# A nanobody against the helices and strand edge of LsrG

The site studied here, on the bacterial autoinducer 2-degrading protein LsrG, poses a problem of mixed chemistry. Acidic and basic side chains lie among hydrophobic ones, across helices and exposed strand backbone. A binder must cover the hydrophobic parts while compensating any polar group it takes away from water.

Target sequence: MYVVTVVFQVKPANAADFRASVLAQAQNSLQREPACKRFDVCFDPQSPERVFLYELYDDRAAFDAHTQTEHFAQFSAAVEGWVEDKTLSFWHLD

Starting nanobody sequence: QVQLQESGGGTVQPGGSLKLSCSAAPEIIYAALAMGWFRQAPGQEREFVAGIRWARGITYYADSVKGRFTISRDNAMNAVYLQMNSVKAEDTAVYYCAAGSRSREDYSAEEFSYWGQGTQVTVSS

Modelled complex:
């Protein structure tokens, strides 16, 4: 299976709005993408501006399809001005 | 692995036009906050040309190209374009496509983690 991990650093002033948006995106992926098997959203309890995602897809093609969804595009546009840094890593789950 | 690939380079006359394309793998698009074009002439440091915030399409330009070059994106194709109009001899360079995961509004090369191999543009009469 294909794993994507993301660490966001967001502007402190936008941390609450980002939290709402990223939780909605997680629900959209799980509800609308049959090949998205897991989408965990984790918050740093000491730094509300730091957010970790664990995303699990059937394969690379399922991740490629995720990046083309309207809900991903809407999420990305909504949060773009709030994000200071975004770090990705890619893995295989055997 | 992760890949950016430029195309569309070539020779063009002064005052002419040329369109550069850059295709990105989906993981680049998912990672990127911004994409852009840099260029490097022989004996020069790599310089910023144009940038675009991926999600909202907000564009930025170096002063030397404002009004002549246009950056754009195509979400369906995972592509970024540079339309070069009214080209000048000083536009001769290798043009690099780049993608970055940081939001530091100075558009320095250090903000860009992913780079293409470059495509040559030559302006000659």
């Amino acid at each position: 299976m294909y794993v994507v991990t993301v660490v966001f650093q967001v502007k402190p002033a936008n941390a609450a709005d980002f939290r709402a948006s990223v939780l909605a995106q997680a629900q959209n992926s799980l509800q609308r993408e049959p090949a998205c098997k897991r989408f965990d959203v984790c918050f740093d309890p000491q730094s509300p501006e730091r957010v970790f995602l664990y995303e699990l897809y059937d394969d690379r093609a399922a991740f490629d399809a995720h990046t083309q969804t309207e809900h991903f595009a809407q999420f990305s546009a909504a949060v773009e001005g709030w994000v200071e840094d975004k770090t990705l890593s890619f893995w295989h789950l055997d | 692995q992760v890949q950016l690939q430029e195309s569309g380079g070539g020779t063009v006359q002064p005052g002419g036009s040329l369109k550069l394309s850059c295709s990105a793998a989906p993981e680049i698009i998912y990672a990127a906050l911004a994409m852009g074009w840099f260029r490097q002439a022989p004996g020069q440091e790599r310089e910023f040309v144009a940038g675009i915030r991926w999600a909202r399409g907000i564009t930025y330009y170096a002063d030397s190209v404002k009004g002549r070059f246009t950056i754009s994106r195509d979400n369906a194709m995972n592509a970024v374009y540079l339309q070069m109009n009214s080209v000048k001899a000083e536009d001769t360079a290798v043009y690099y496509c780049a993608a970055g995961s940081r939001s530091r509004e100075d558009y320095s090369a250090e903000e860009f983690s992913y780079w293409g191999q470059g495509t040559q543009v030559t302006v000659s009469s």

All structures and binding outcomes here were computed, and none was measured. Residues are numbered sequentially along each chain, with no antibody numbering scheme. Mutations always refer to the binder, whose binding loops are CDR1, CDR2 and CDR3.

## CDR1 and the helix around target F63

The first design combined E27P/Y30Q/L33F in CDR1 with R102L in CDR3. Binder E27 had formed a salt bridge with target R60, Y30 had nestled among target residues including F63, T67 and L88, L33 had rested on target V83 and K86, and R102 had grazed target E84 and D85. One would expect this variant to bind about as tightly as the starting design, which was kept. The pose shifted, the salt bridge went and Q30 retained only target T67, while F33 reached additional residues, including target F8 and V79. Gains and losses may have cancelled.

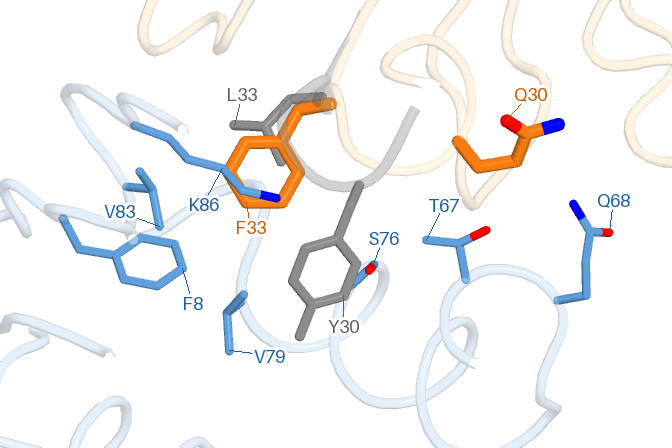
Y30Q and L33F near target F8, T67, V83 and K86, with the old binder laid onto the new pose, old side chains in gray, new ones in orange and target residues in blue. Dashes in these pictures mark polar contacts in a single prediction; the text goes by what most predictions agree on, which may be fewer bonds.

E27S/Y30K/R53F/A55K changed the same E27 and Y30, along with CDR2 residues R53 and A55, which both lay against target E80. The variant was predicted to bind far worse. It could not be placed reliably on the target. Putting a charged lysine in the tyrosine's largely hydrophobic surroundings was one plausible cost among several.

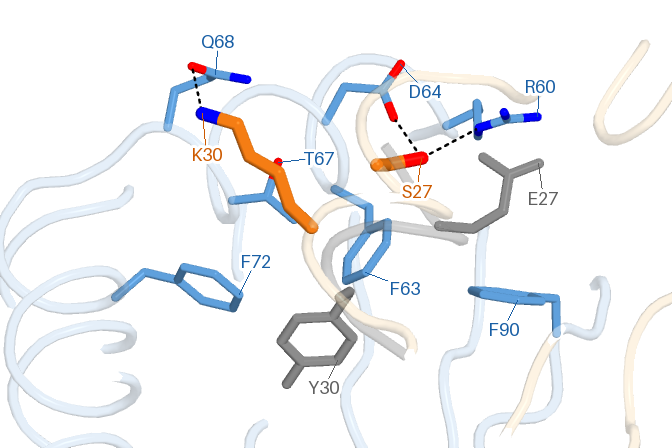
Y30K and E27S with target R60, F63, D64, T67 and F90.

## The loops beside target E80 and E84

R56S shortened a CDR2 arginine that had touched target E80 and hydrogen-bonded to the backbone of target A77. Predicted binding was essentially unchanged, and the mutation was set aside. Serine hydrogen-bonded to E80 through both side chain and backbone, apparently a fair exchange.

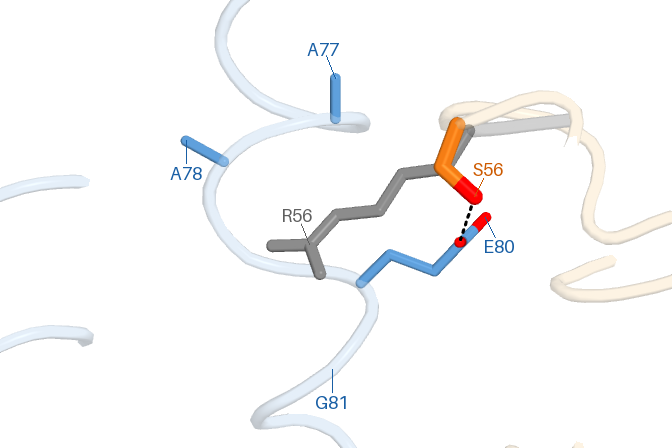
R56S with target A77 and E80.

S103I altered a CDR3 residue whose backbone had paired with that of target E84. In the prediction, this variant was about as good a binder as the starting design, which stayed. Isoleucine only brushed E84, so that pairing seemed dispensable in this setting.

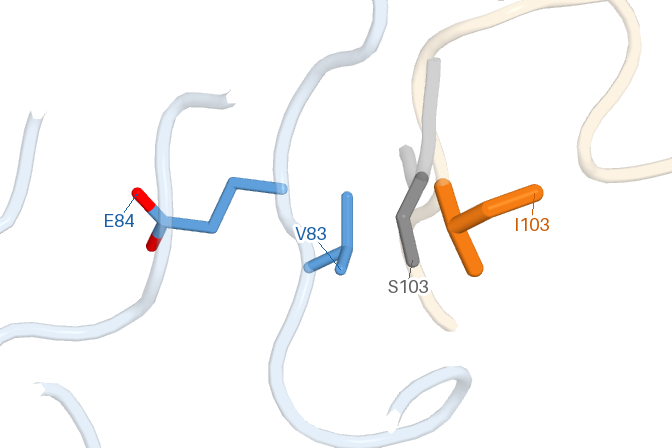
S103I with target V83 and E84.

W54R replaced a CDR2 tryptophan that had made only glancing contact with target E80. Modelled in the complex, it seemed no different as a binder and was not retained. The new hydrogen bond to E80 came from the backbone, and the added positive charge found no salt bridge.

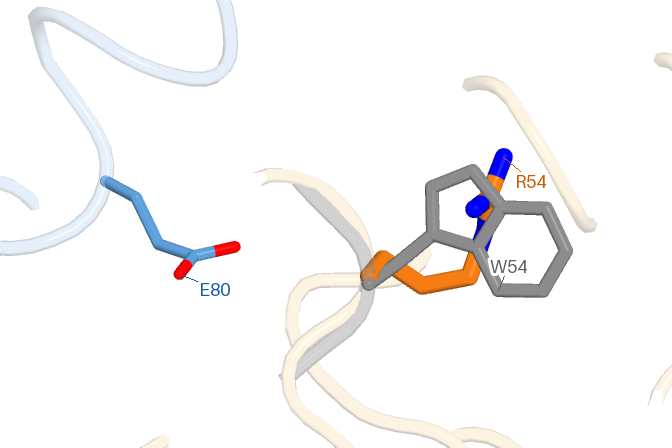
W54R with target E80.

## Across the helices and the strand edge

E27R/L33G/A55F/S101R touched all three loops. E27 had paired with target R60, L33 had covered target V83, A55 had sat against target S76, A77 and E80, and S101 had hydrogen-bonded to the backbone of target K86. One would expect weaker binding than with the starting design. No dependable pose emerged. An arginine facing R60 or a bulky ring against the helix could have been responsible, but neither was tested alone.

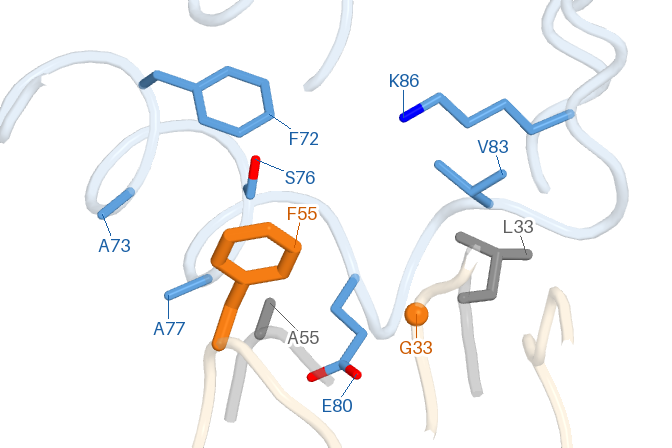
A55F and L33G with target S76, A77, E80, V83 and K86.

Next came E27D/R56S/S103I/E111Y. Besides bridging to target R60, E27 had lain near the like charge of target D64. R56 had contacted target A77 and E80, S103 had paired with target E84, and E111 in CDR3 had no steady partner. The variant was predicted to bind better and became the best design so far, carrying all four mutations forward.

The shorter D27 kept the salt bridge and a contact with target F90 without approaching D64. S56 bonded to E80, I103 kept the backbone pairing, and Y111 had no steady contact. Binder Y30 gave up target E55 and H66, gaining F90 and a hydrogen bond to D64. Reduced repulsion may have helped, though no single mutation could be credited.

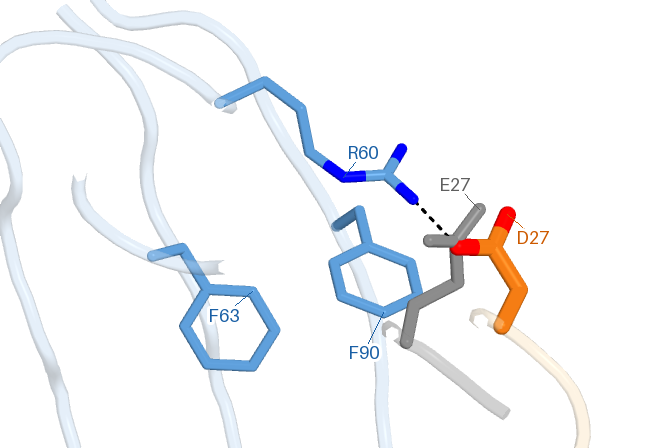
E27D with target R60, F63 and F90.

D27Y/S101N/I103L/R104N changed the partner of target R60 and three CDR3 residues along the strand. S101 and I103 had paired with the backbones of target K86 and E84, and R104 had formed a salt bridge with target D85. Predicted binding fell relative to the best design so far. Y27 lay against target R60, F63 and F90, N101 added a hydrogen bond to D85, and L103 reached target E80. These additions perhaps could not repay the salt bridges lost at binder positions 27 and 104.

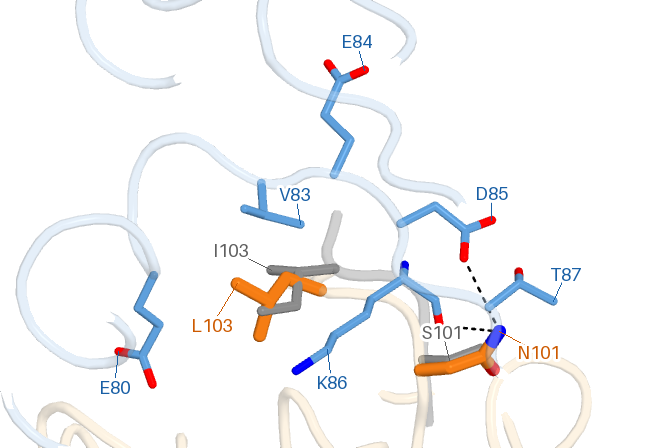
S101N and I103L with target E80, E84, D85 and K86.

In Y30E/A31D/L33Y/R102H, the replaced CDR1 residues had covered target F63, F90, L88 and V83, while R102 had formed a salt bridge with target D85. As computed, this was a far worse binder than the best design so far. Its position on the target was uncertain. Two new carboxylates on a hydrophobic patch would be costly to strip of water, which may explain part of the loss.

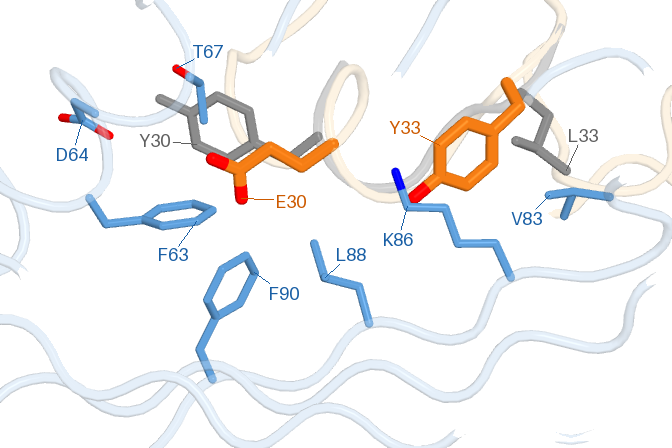
L33Y and Y30E, with the variant laid onto the earlier design's pose, near target F63, D64, V83 and F90.

## The rim and centre of the CDR1 and CDR2 contacts

P26V replaced a CDR1 proline that had only skimmed target R60. In the modelled complex, the variant appeared to be a much stronger binder, and it became the best design so far. Valine also just skimmed R60, and binder A31 loosened its contact with target L88, so the contacts did not explain the gain. Releasing proline's backbone constraint, while keeping a small nonpolar side chain, may have suited the loop.

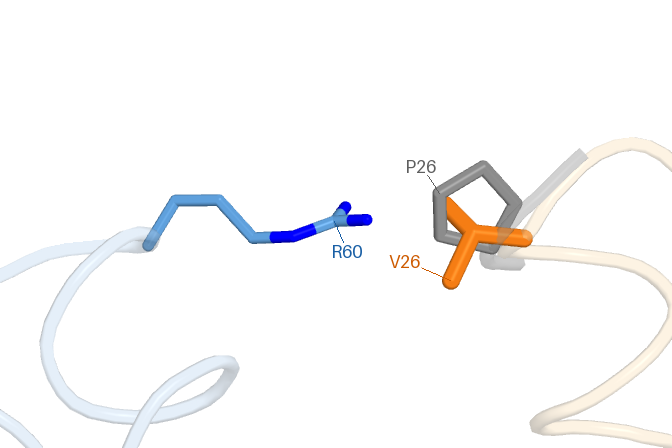
P26V with target R60.

R53N changed the CDR2 arginine lying against target E80. One would expect this variant to bind far more weakly than the best design so far. No reliable pose was found, leaving it unclear whether the cost came from removing arginine or from introducing asparagine.

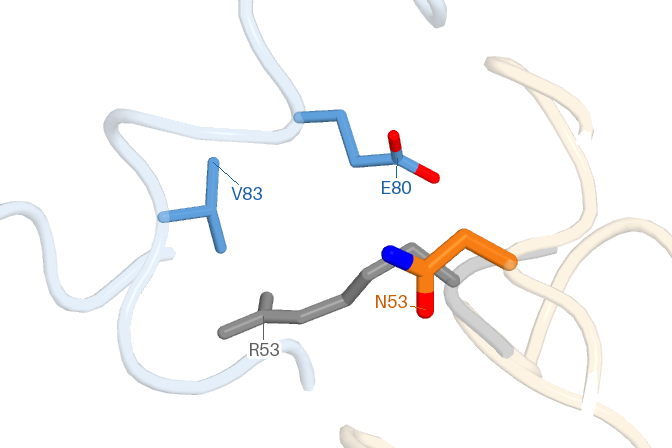
R53N with target E80 and V83.

Y30Q was then tried alone. The tyrosine had lain against target F63, T67 and F90 and hydrogen-bonded to target D64 and K86. The variant was expected to bind far worse. Glutamine kept F63, T67 and the backbone bond to K86 but lost F90 and D64, suggesting that the ring's reach and hydroxyl mattered. When Y30Q was tolerated earlier, it had come with other mutations and a shifted pose.

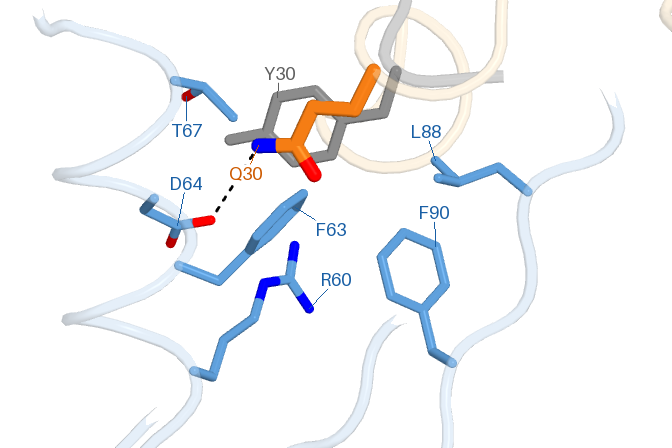
Y30Q with target F63, D64, T67 and F90.

L33A/R53A/S101H/I103V altered residues that had contacted target V83, E80, K86 and E84, respectively. Predicted binding was sharply reduced. The model gave no trustworthy arrangement. Trimming the leucine could have uncovered V83, and histidine might have crowded the strand, but these effects could not be separated.

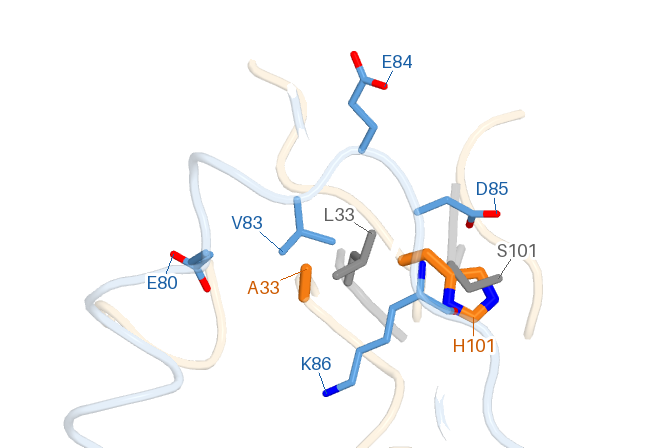
L33A and S101H with target V83, D85 and K86.

S56N enlarged the serine that had hydrogen-bonded to target E80. By prediction, it was a far poorer binder than the best design so far, and its pose was unresolved. Size alone was an unlikely cause, since arginine had served as well as serine in the starting design. The amide's particular geometry may have fitted the loop badly.

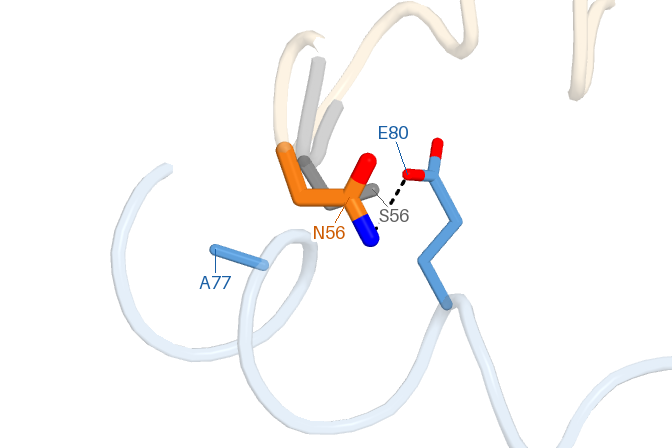
S56N with target A77 and E80.

A31Y/L33E/S56K/G57Y spanned CDR1 and CDR2. A31 had lightly touched target K86 and L88, L33 had rested on target V83, D85 and K86, S56 had bonded to target E80, and G57 had no steady contact. The modelled variant seemed a much weaker binder and had no convincing pose. A glutamate beside V83 and acidic D85 was a possible liability, as was the bulk of two tyrosines.

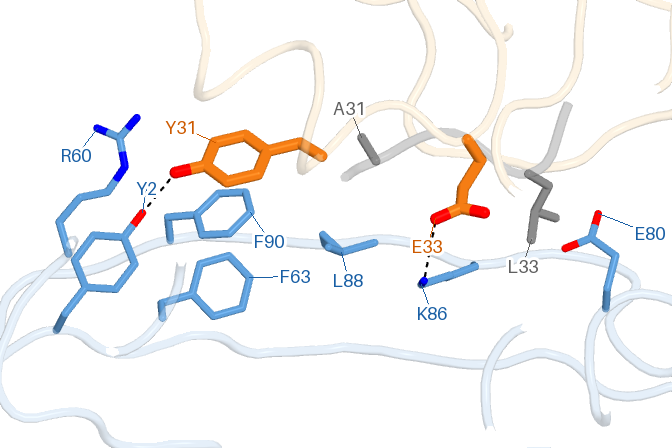
L33E and A31Y with target E80, K86, L88 and F90.

## The charged neighbours of target R60, E80 and D85

G100R/R102N/I103G/Y111L lay entirely in CDR3. R102 had bridged to target D85 and I103 had paired with target E84, while the other two had no steady contacts. One would expect far weaker binding than with the best design so far. G103 preserved the backbone pairing, but N102 lost the salt bridge, and R100 and L111 found no partners. Binder Y30 also lost target D64 and F90, suggesting that the disturbance spread beyond CDR3.

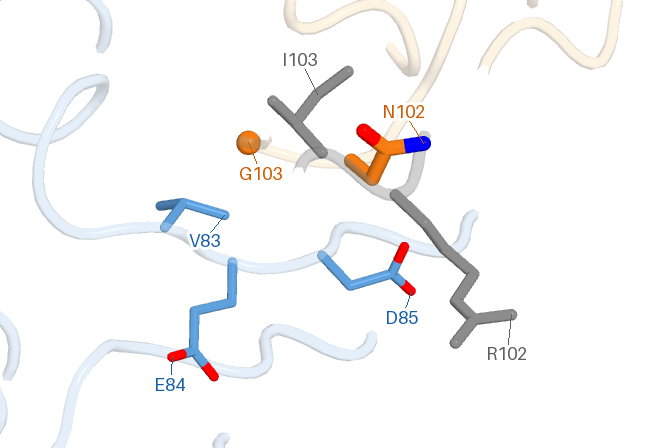
I103G and R102N with target V83, E84 and D85.

V26D replaced the valine at the fringe of target R60. The variant was predicted to bind far worse. Aspartate formed no salt bridge with R60 and instead sat near target D64, where repulsion between like charges was a likely penalty.

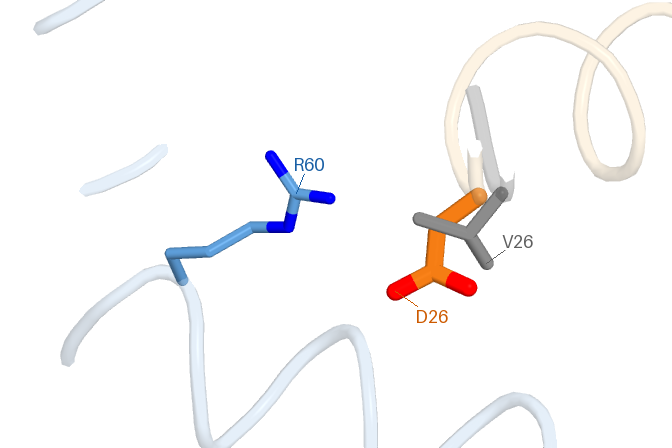
V26D with target R60.

A32I/T59P/R102S/Y107L involved all three loops. A32 had grazed target K86, R102 had bridged to target D85, and T59 and Y107 had no steady contacts. Computed binding dropped steeply. S102 kept a hydrogen bond to D85, while the other new residues made no lasting contact. Losing the charge pair may have contributed, though altered loop shapes could also have done so.

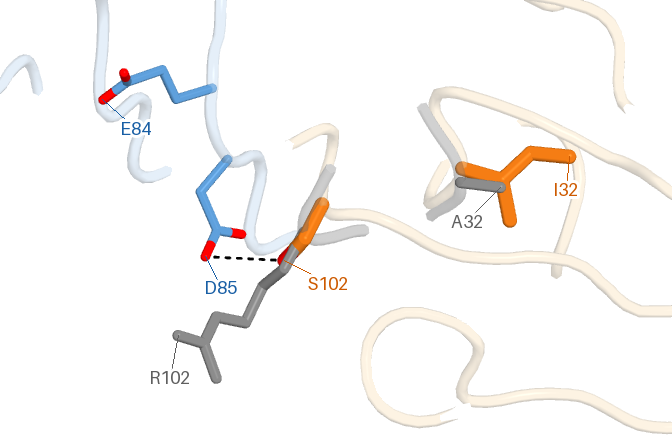
R102S and A32I with target E84 and D85.

R53G removed the side chain that had lain against target E80. The variant was predicted to be a better binder than the best design so far, and it was kept. Glycine scarcely touched E80, and binder R104 lost its salt bridge with target D85, so the contacts offered no explanation. Given the result with asparagine, glycine may have supplied room or backbone freedom that CDR2 could use.

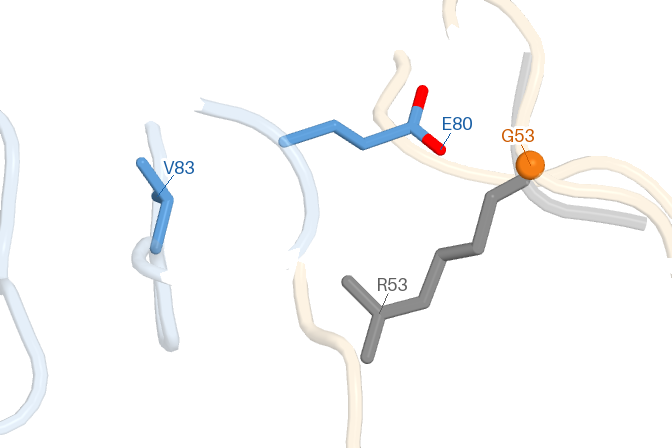
R53G with target E80 and V83.

## The whole interface

The best design overall carried P26V/E27D/R53G/R56S/S103I/E111Y. It was predicted to bind far better than the starting nanobody, with a confidently modelled interface.

Final nanobody sequence: QVQLQESGGGTVQPGGSLKLSCSAAVDIIYAALAMGWFRQAPGQEREFVAGIGWASGITYYADSVKGRFTISRDNAMNAVYLQMNSVKAEDTAVYYCAAGSRIREDYSAEYFSYWGQGTQVTVSS

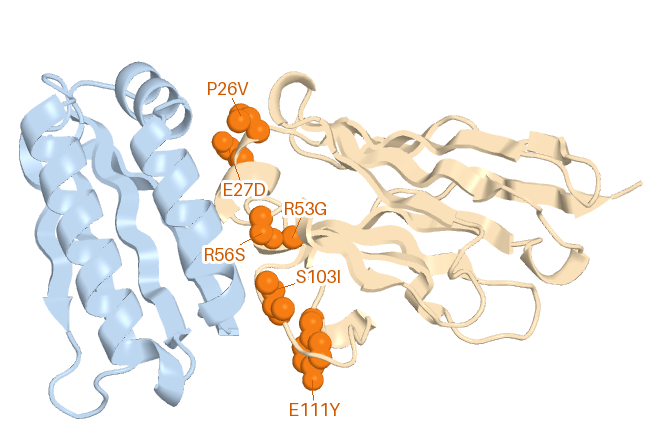
The final complex, with the target in pale blue, the binder in pale orange and the side chains that differ from the start as orange spheres.

In CDR1, the predictions favored tyrosine at binder position 30, covering target F63, T67 and F90 and hydrogen-bonding to D64 and T67. They also favored valine at 26. A short acid at 27 facing target R60 and a hydrophobic residue at 33 over target V83 fitted the results, although neither was tested alone.

In CDR2, they favored glycine at 53, with the backbone of 54 to 56 and the hydroxyl of S56 bonding to target E80. In CDR3, the favored designs paired binder 101 and 103 with the backbone of target K86 and E84. Position 103 accepted serine or isoleucine, and arginine at 102 supplied the salt bridge to target D85.

The predictions argued against aspartate at binder position 26 near target D64, glutamine at 30 in this pose, and asparagine at 53 or 56. Less directly, they discouraged placing charges at 30, 31 or 33, or giving up the arginine at 102.